The binder covers a largely hydrophobic patch on a KIB1-4 beta-propeller domain-containing protein from Brassicaceae. Aromatic and leucine side chains on the strands form its floor, and the surrounding loops add more nonpolar surface along with acidic and basic groups.

Target sequence: MLDKCSMTNHLVESPCGELFFIKWYTQCIHKEDEDGDLEFIHSSTKRFMVFRQDGMSKDFCYTEDIGDLCIFLSESEAFCVKTSLYPGLKPNSIYYLGPRLGSYDLASGTNSPFLYPFDLFSEF

Starting minibinder: SEFEEKVVEFFLELEREISKFRGKPREKQREAQVAMEQGFISIENGEKDLEEAIREIREKIEEILG

In silico complex, binder last:
Amino acid sequence: MLDKCSMTNHLVESPCGELFFIKWYTQCIHKEDEDGDLEFIHSSTKRFMVFRQDGMSKDFCYTEDIGDLCIFLSESEAFCVKTSLYPGLKPNSIYYLGPRLGSYDLASGTNSPFLYPFDLFSEF
Amino acid sequence: SEFEEKVVEFFLELEREISKFRGKPREKQREAQVAMEQGFISIENGEKDLEEAIREIREKIEEILG
Repeated sequence: MLDKCSMTNHLVESPCGELFFIKWYTQCIHKEDEDGDLEFIHSSTKRFMVFRQDGMSKDFCYTEDIGDLCIFLSESEAFCVKTSLYPGLKPNSIYYLGPRLGSYDLASGTNSPFLYPFDLFSEF
Repeated sequence: SEFEEKVVEFFLELEREISKFRGKPREKQREAQVAMEQGFISIENGEKDLEEAIREIREKIEEILG
């Protein structure tokens, strides 16, 4: 089975006006069919890197801590909320929507795809 | 915005449904996974919006849990 990796970039502004740059790393999972052709198409989130813009220099600095914020991310949309406004949301996290859905804890780097609790039957 | 609120609610509701399967038999978890994957595909294809998809997922989960 052949795996492909890609990375997309996203920009999001917090409710307080902070700017975050996000690198979203995904891996395309392929497998050969009986004829040897690549047929499997499954994108799997591997990690995120989040960079906070410094208010002074305007440079983006890597962080694993965005406090009580969480980020919602898809291929085309990004937004950020304060988790205090929505009971039940996990702070310091990214919720992602793509071919697969899940959440990612920034502090630990733990990826929790919604299929992850059921990963015994994960497909490539 | 209204779109953002719908997205937030979708994830909250989905996490609630998933939590019902923590500790359940593997066969039940597999049935739930299939139901959720069908819902996710319908969103990706534009066949259903988030509210329709989560409603259908909840209905299938209820059937699975009996």

Helix 1 of the 66-residue binder lies across target F72, F79, Y95 and F114, while helix 2 meets target R100, L101 and L115. Every residue named here with a number above 66 belongs to the target, and the rest belong to the binder. Each structure and each reported effect comes from a prediction model, and none is measured.

## Design 1: F40->Y and E44->K

On helix 2, F40 rests against target L101, and E44 grazes G98 and P99. With F40->Y and E44->K tried together, binding to the target rises, per the model. Y40 sits against L97 and hydrogen-bonds to S74, while K44 brushes S76. The new hydroxyl may help, as may a positive charge near an acidic loop, but the effects cannot be separated. Both swaps carry forward.

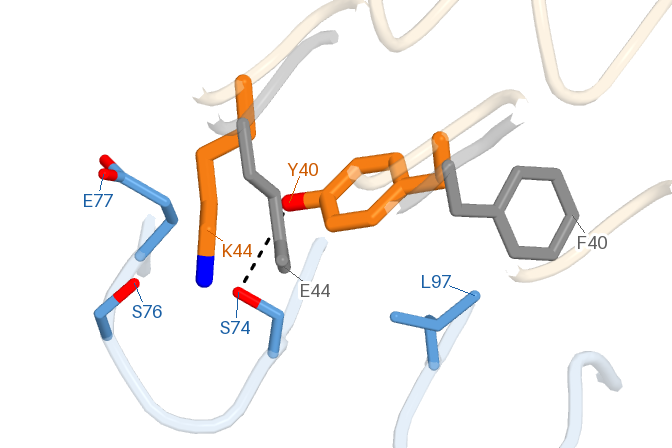
F40->Y and E44->K near target S74, S76, E77 and L97, with the old binder laid onto the new pose, old side chains gray, new ones orange and target residues blue. Throughout, dashed lines are the polar contacts of just the one model drawn; only those that persist from model to model count as bonds in the text.

## Design 2: F10->M, E15->S and Q33->Y

In the running best, F10 has no steady partner, E15 pairs with target K90 and touches F114, and Q33 lies against R100. Swapping in M10, S15 and Y33 leaves a much weaker predicted binder. M10 grazes L97 and Y33 stays on R100, but S15 keeps only a faint touch on F114. The lost salt bridge is a plausible cause, though it is not isolated.

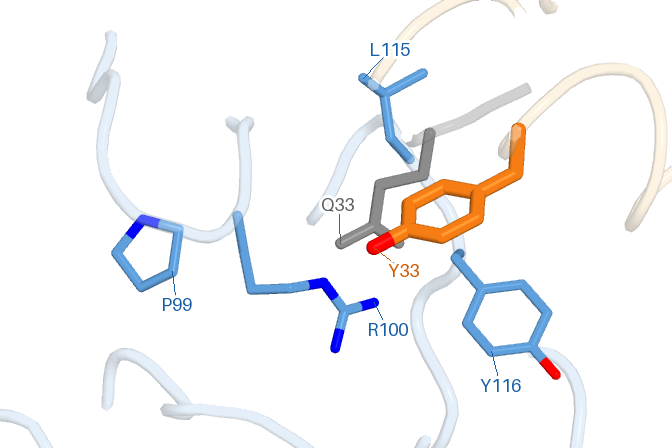
Q33->Y with target P99, R100, L115 and Y116.

## Design 3: V8->A, F11->N and R30->F

V8 nestles among target F72, F79, Y86 and L89, and F11 among F72, Y95, Y96, L101 and F114. R30 has no steady contact. When it comes to V8->A, F11->N and R30->F, predicted binding gets much worse. The model cannot place the binder with confidence. Shrinking one central hydrophobic side chain and making another polar probably undermines the interface core.

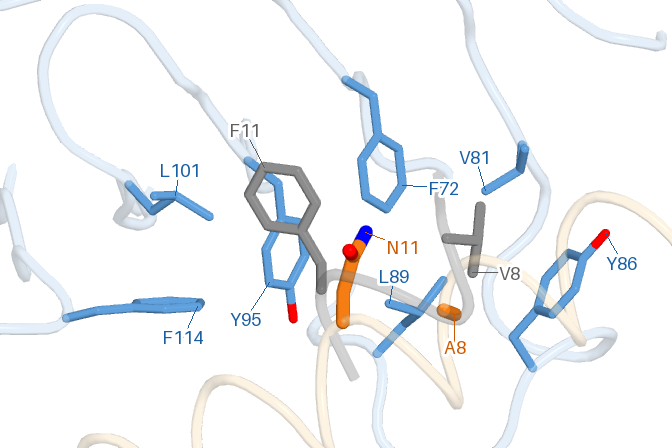
F11->N and V8->A laid onto the earlier pose, among target F72, Y86, L89, Y95 and F114.

## Design 4: M36->L

M36 reaches both target L101 and L115. For the binder carrying M36->L, modelled association is disfavored relative to the running best. L36 keeps L115 but loses L101. Both side chains are hydrophobic, so shape is the likely difference: flexible methionine can span a gap that shorter, branched leucine cannot.

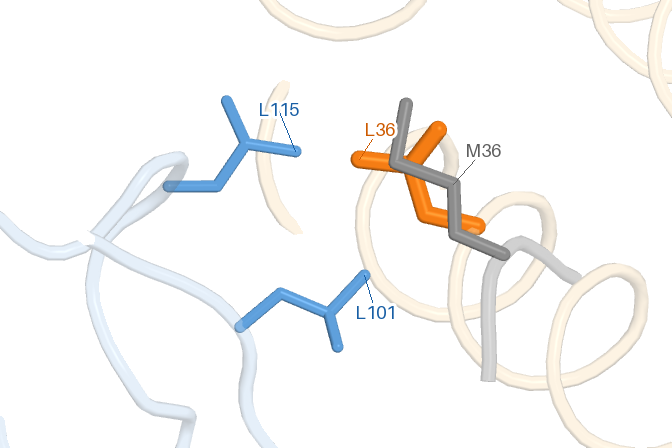
M36->L with target L101 and L115.

## Design 5: F3->R

A change is made to the binder where F3 leans on target E77: F3->R. The predicted outcome for binding is a decline. R3 forms a salt bridge with E77, and Q33 picks up L115, so the contacts do not explain the loss. An exposed ion pair may simply be worth little, since water competes for both charges.

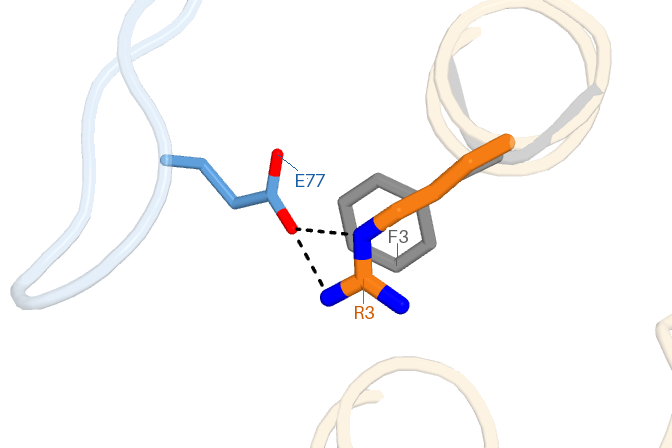
F3->R beside target E77.

## Design 6: F3->Y and F11->P

F3 again starts against target E77, and F11 in the aromatic cluster around F72 and Y95. The F3->Y and F11->P change seems to hurt predicted binding badly. Y3 adds a hydrogen bond to E77, but P11 retains only F114. Proline is the likelier culprit, since it gives up most of this site and lacks the backbone NH that a helix uses for hydrogen bonding.

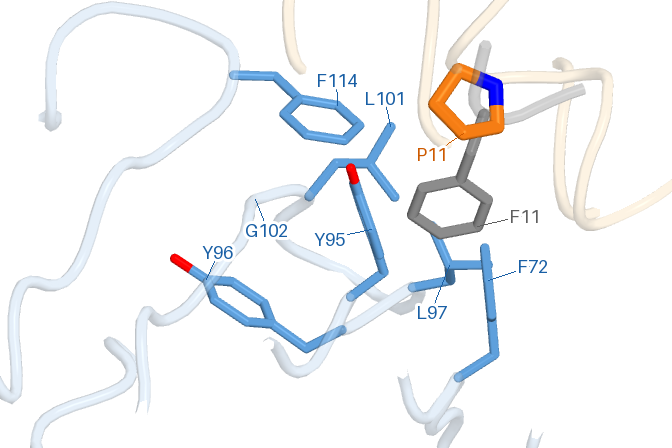
F11->P among target F72, Y95, L97, L101 and F114.

## Design 7: F11->D and E37->D

F11 occupies the same cluster, and E37 touches target L101. With F11->D and E37->D tried together, binding drops sharply, per the model. No reliable pose emerges. Burying a carboxylate among nonpolar side chains is costly, which points to D11, although the shorter acid at position 37 may contribute.

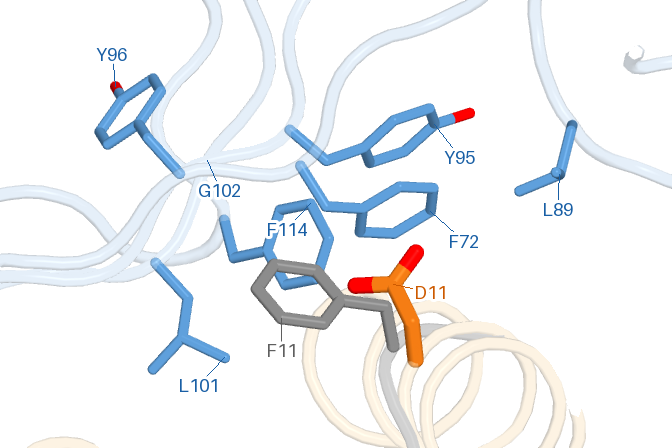
F11->D laid onto the earlier pose, near target F72, Y95, L101 and F114.

## Design 8: F21->H and M36->K

F21 and M36 both press on target L115, and M36 also meets L101. The pair F21->H and M36->K leaves a far weaker binder in the prediction. Its position on the target becomes uncertain. Both swaps bring polar groups up against leucine, which probably spoils the hydrophobic cover over this part of the site.

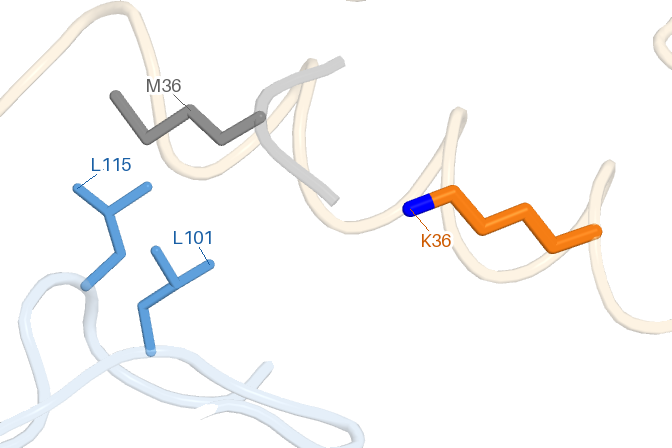
M36->K laid onto the earlier pose, with target L101 and L115.

## Design 9: K44->G

K44 only brushes target S76. When it comes to K44->G, computed binding gets worse. G44 has no steady contact, but so faint a lost touch explains little. Glycine may loosen helix 2, and the swap also removes a positive charge near target E75 and E77.

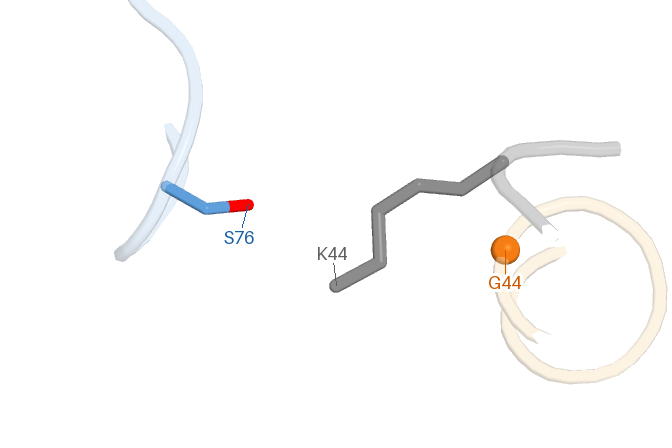
K44->G beside target S76.

## Design 10: I18->A

On helix 1, I18 sits against target F114 and L115. For the binder carrying I18->A, predicted association is favored over the running best. A18 keeps both partners, while F11 gains L97, R30 meets P117, and R26 hydrogen-bonds to the backbone of Y116. The smaller side chain may let this target loop settle closer. A18 carries forward.

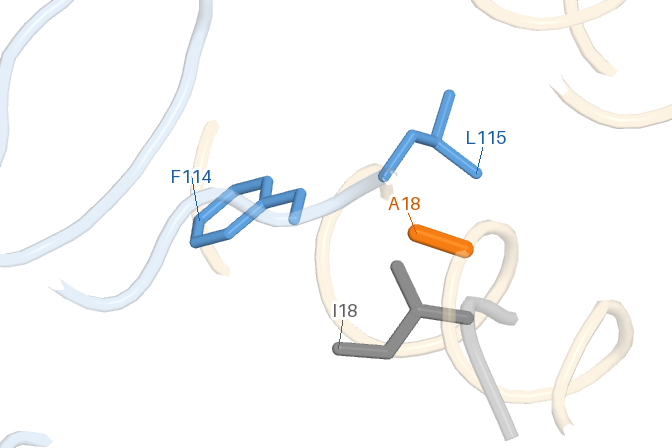
I18->A with target F114 and L115.

## Design 11: L14->Y and R26->N

L14 touches target L101 and F114, while R26 lies along Y116 to F118 and hydrogen-bonds to that backbone. Two changes are made to the binder: L14->Y and R26->N. The modelled outcome is a steep decline in binding. The pose shifts, Y14 keeps only L101, and N26 has no steady contact. Tyrosine may crowd the interface, and asparagine is probably too short to reach the loop.

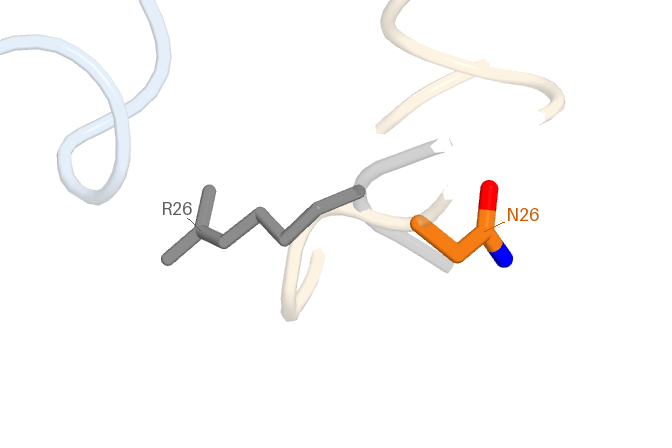
R26->N, with the old binder laid onto the new pose and no target residue close enough to draw.

## Design 12: E5->R, A18->I and E37->W

E5 rests on target Y86, A18 on F114 and L115, and E37 skims P99 and R100. The combined E5->R, A18->I and E37->W change seems to hurt greatly, as computed. The binder adopts a different pose, with R5 and I18 off the target and W37 against F72, Y95, Y96 and L101. Tryptophan appears to compete for the site F11 held, and the earlier gain at position 18 is also undone.

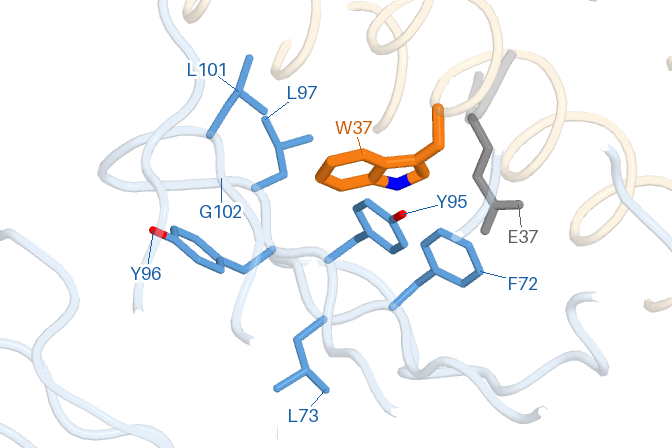
E37->W near target F72, Y95, Y96 and L101, with the old binder laid onto the new pose.

## Design 13: E15->D, E37->W and Y40->F

E15 pairs with target K90 and touches F114, E37 skims P99 and R100, and Y40 lies on L97. With E15->D, E37->W and Y40->F tried together, binding falls steeply, per the model. There is no trustworthy pose to interpret. A shorter reach toward K90, tryptophan's bulk and the missing hydroxyl could each matter.

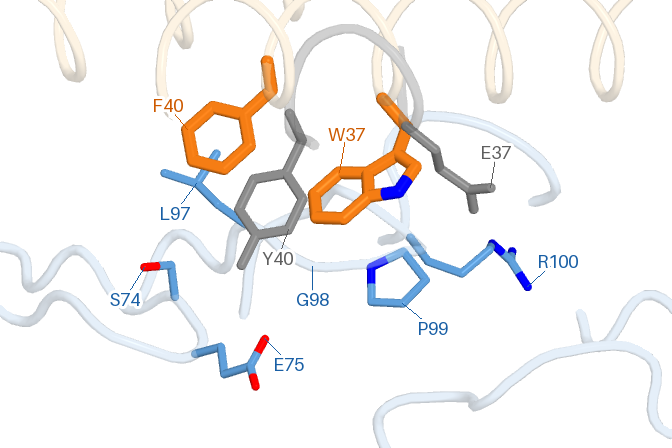
E37->W and Y40->F with target S74, L97, P99 and R100.

## Design 14: F3->R, F11->V and K44->E

In the running best, F3 leans on target E77, F11 fills the central cluster, and K44 forms a salt bridge with E75. Swapping in R3, V11 and E44 leaves a stronger predicted binder. V11 keeps F72, Y95, L97 and F114, and salt bridges link R3 to E77 and E37 to R100. E44 hydrogen-bonds to S76, despite sitting near the like charge of E75.

Valine may preserve enough hydrophobic contact while letting the helices seat differently. No single swap can take the credit, and F3->R alone fares worse in design 5. All three carry forward.

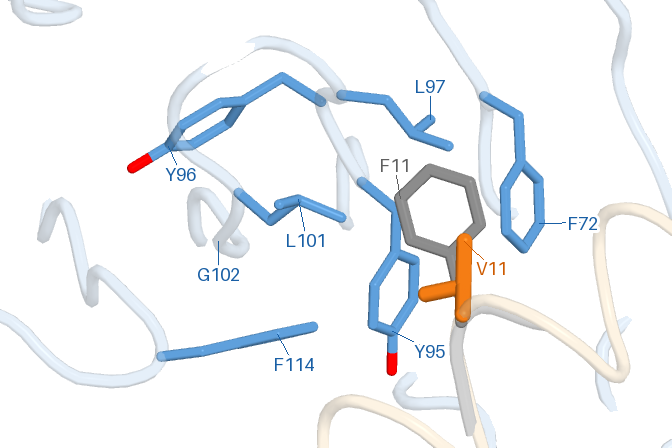
F11->V among target F72, Y95, L97, L101 and F114.

## Design 15: A32->F and I41->Y

A32 touches target L115, while I41 has no steady target contact. When it comes to A32->F and I41->Y, modelled binding gets far worse. F32 still meets L115 and Y41 stays off the target, but A18 loses L115 and F10 loses L97. The large ring at position 32 may wedge helix 1 away, though Y41 could also affect the fold.

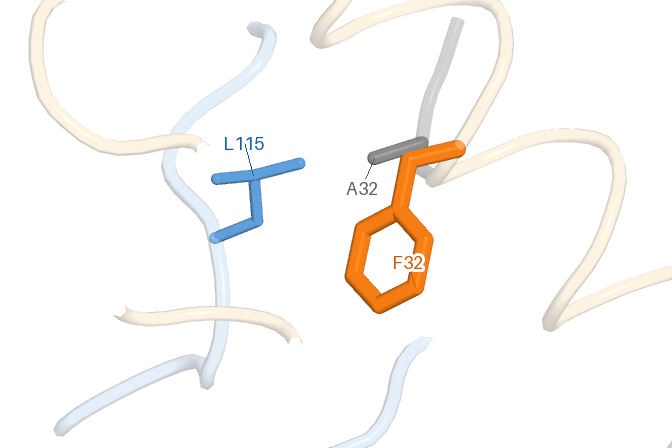
A32->F beside target L115.

## Design 16: E4->M and A32->S

E4 lies against target F79, and A32 against L115. For the binder carrying E4->M and A32->S, predicted association is strongly disfavored relative to the running best. M4 keeps F79 and adds V81, Y40 regains its hydrogen bond to S74, and S32 only grazes L115. These contacts hardly explain so large a drop. Serine's polarity and weaker helix preference may count, as may the lost charge at position 4.

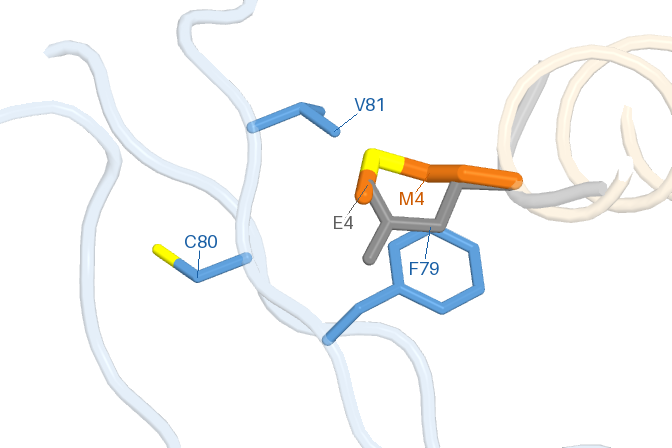
E4->M with target F79, C80 and V81.

## Design 17: A18->F and E44->Q

A18 touches target F114 and L115, and E44 hydrogen-bonds to S76 near E75. The binder receives two changes: A18->F and E44->Q. The computed outcome for binding is a large decline. F18 keeps both partners, but L14 loses F114, A32 loses L115, and Q44 merely brushes E75. Bulk at position 18 probably displaces the loop, in line with design 10, though the lost hydrogen bond may add to the cost.

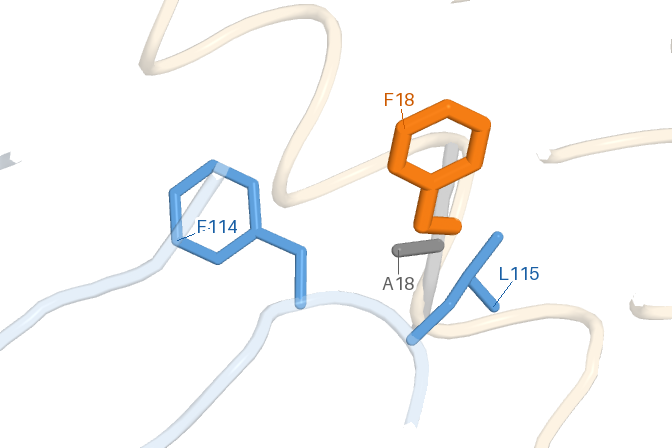
A18->F with target F114 and L115.

## What the predictions favor

Design 14 is the best overall, with a confidently modelled interface and far better predicted binding than the start. It carries F3->R, F11->V, I18->A and F40->Y, and position 44 is back to its original glutamate.

Final sequence: SEREEKVVEFVLELEREASKFRGKPREKQREAQVAMEQGYISIENGEKDLEEAIREIREKIEEILG

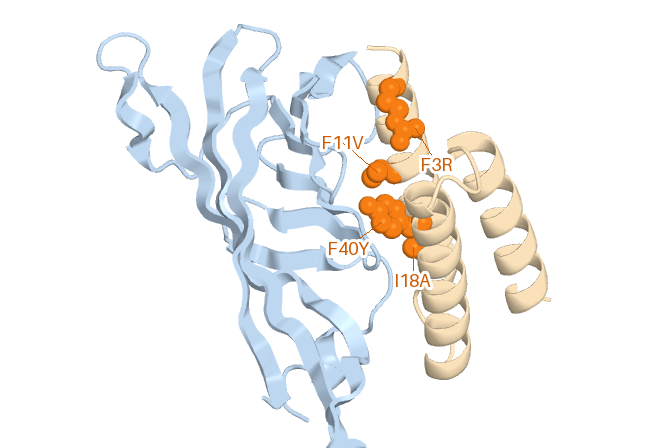
The final complex, with the target pale blue, the binder pale orange and side chains that differ from the start as orange spheres.

The predictions favor a hydrophobic stripe along binder helix 1. V7, V8 and L12 cover target F72, F79, Y86 and L89, while V11 and L14 cover Y95, L97, L101 and F114. Position 11 accommodates valine or phenylalanine, whereas every design with asparagine, aspartate or proline there fares far worse, always alongside other swaps.

Around target L115, the model favors small residues at binder positions 18 and 32, flanked by nonpolar F21 and M36. Single swaps support alanine over isoleucine at 18 and methionine over leucine at 36. Farther along helix 2, the favored design sets Y40 against target L97, G98 and P99.

At the rim, it pairs binder E15 with K90, E37 with R100 and R3 with E77, although an added salt bridge does not by itself ensure a predicted gain. Position 44 accommodates either lysine or glutamate. The predictions argue against glycine there and, on the less direct evidence of combined swaps, against shorter side chains at 15, tryptophan at 37, large rings at 14, 18 or 32, and polar replacements for the nonpolar residues that cover L115.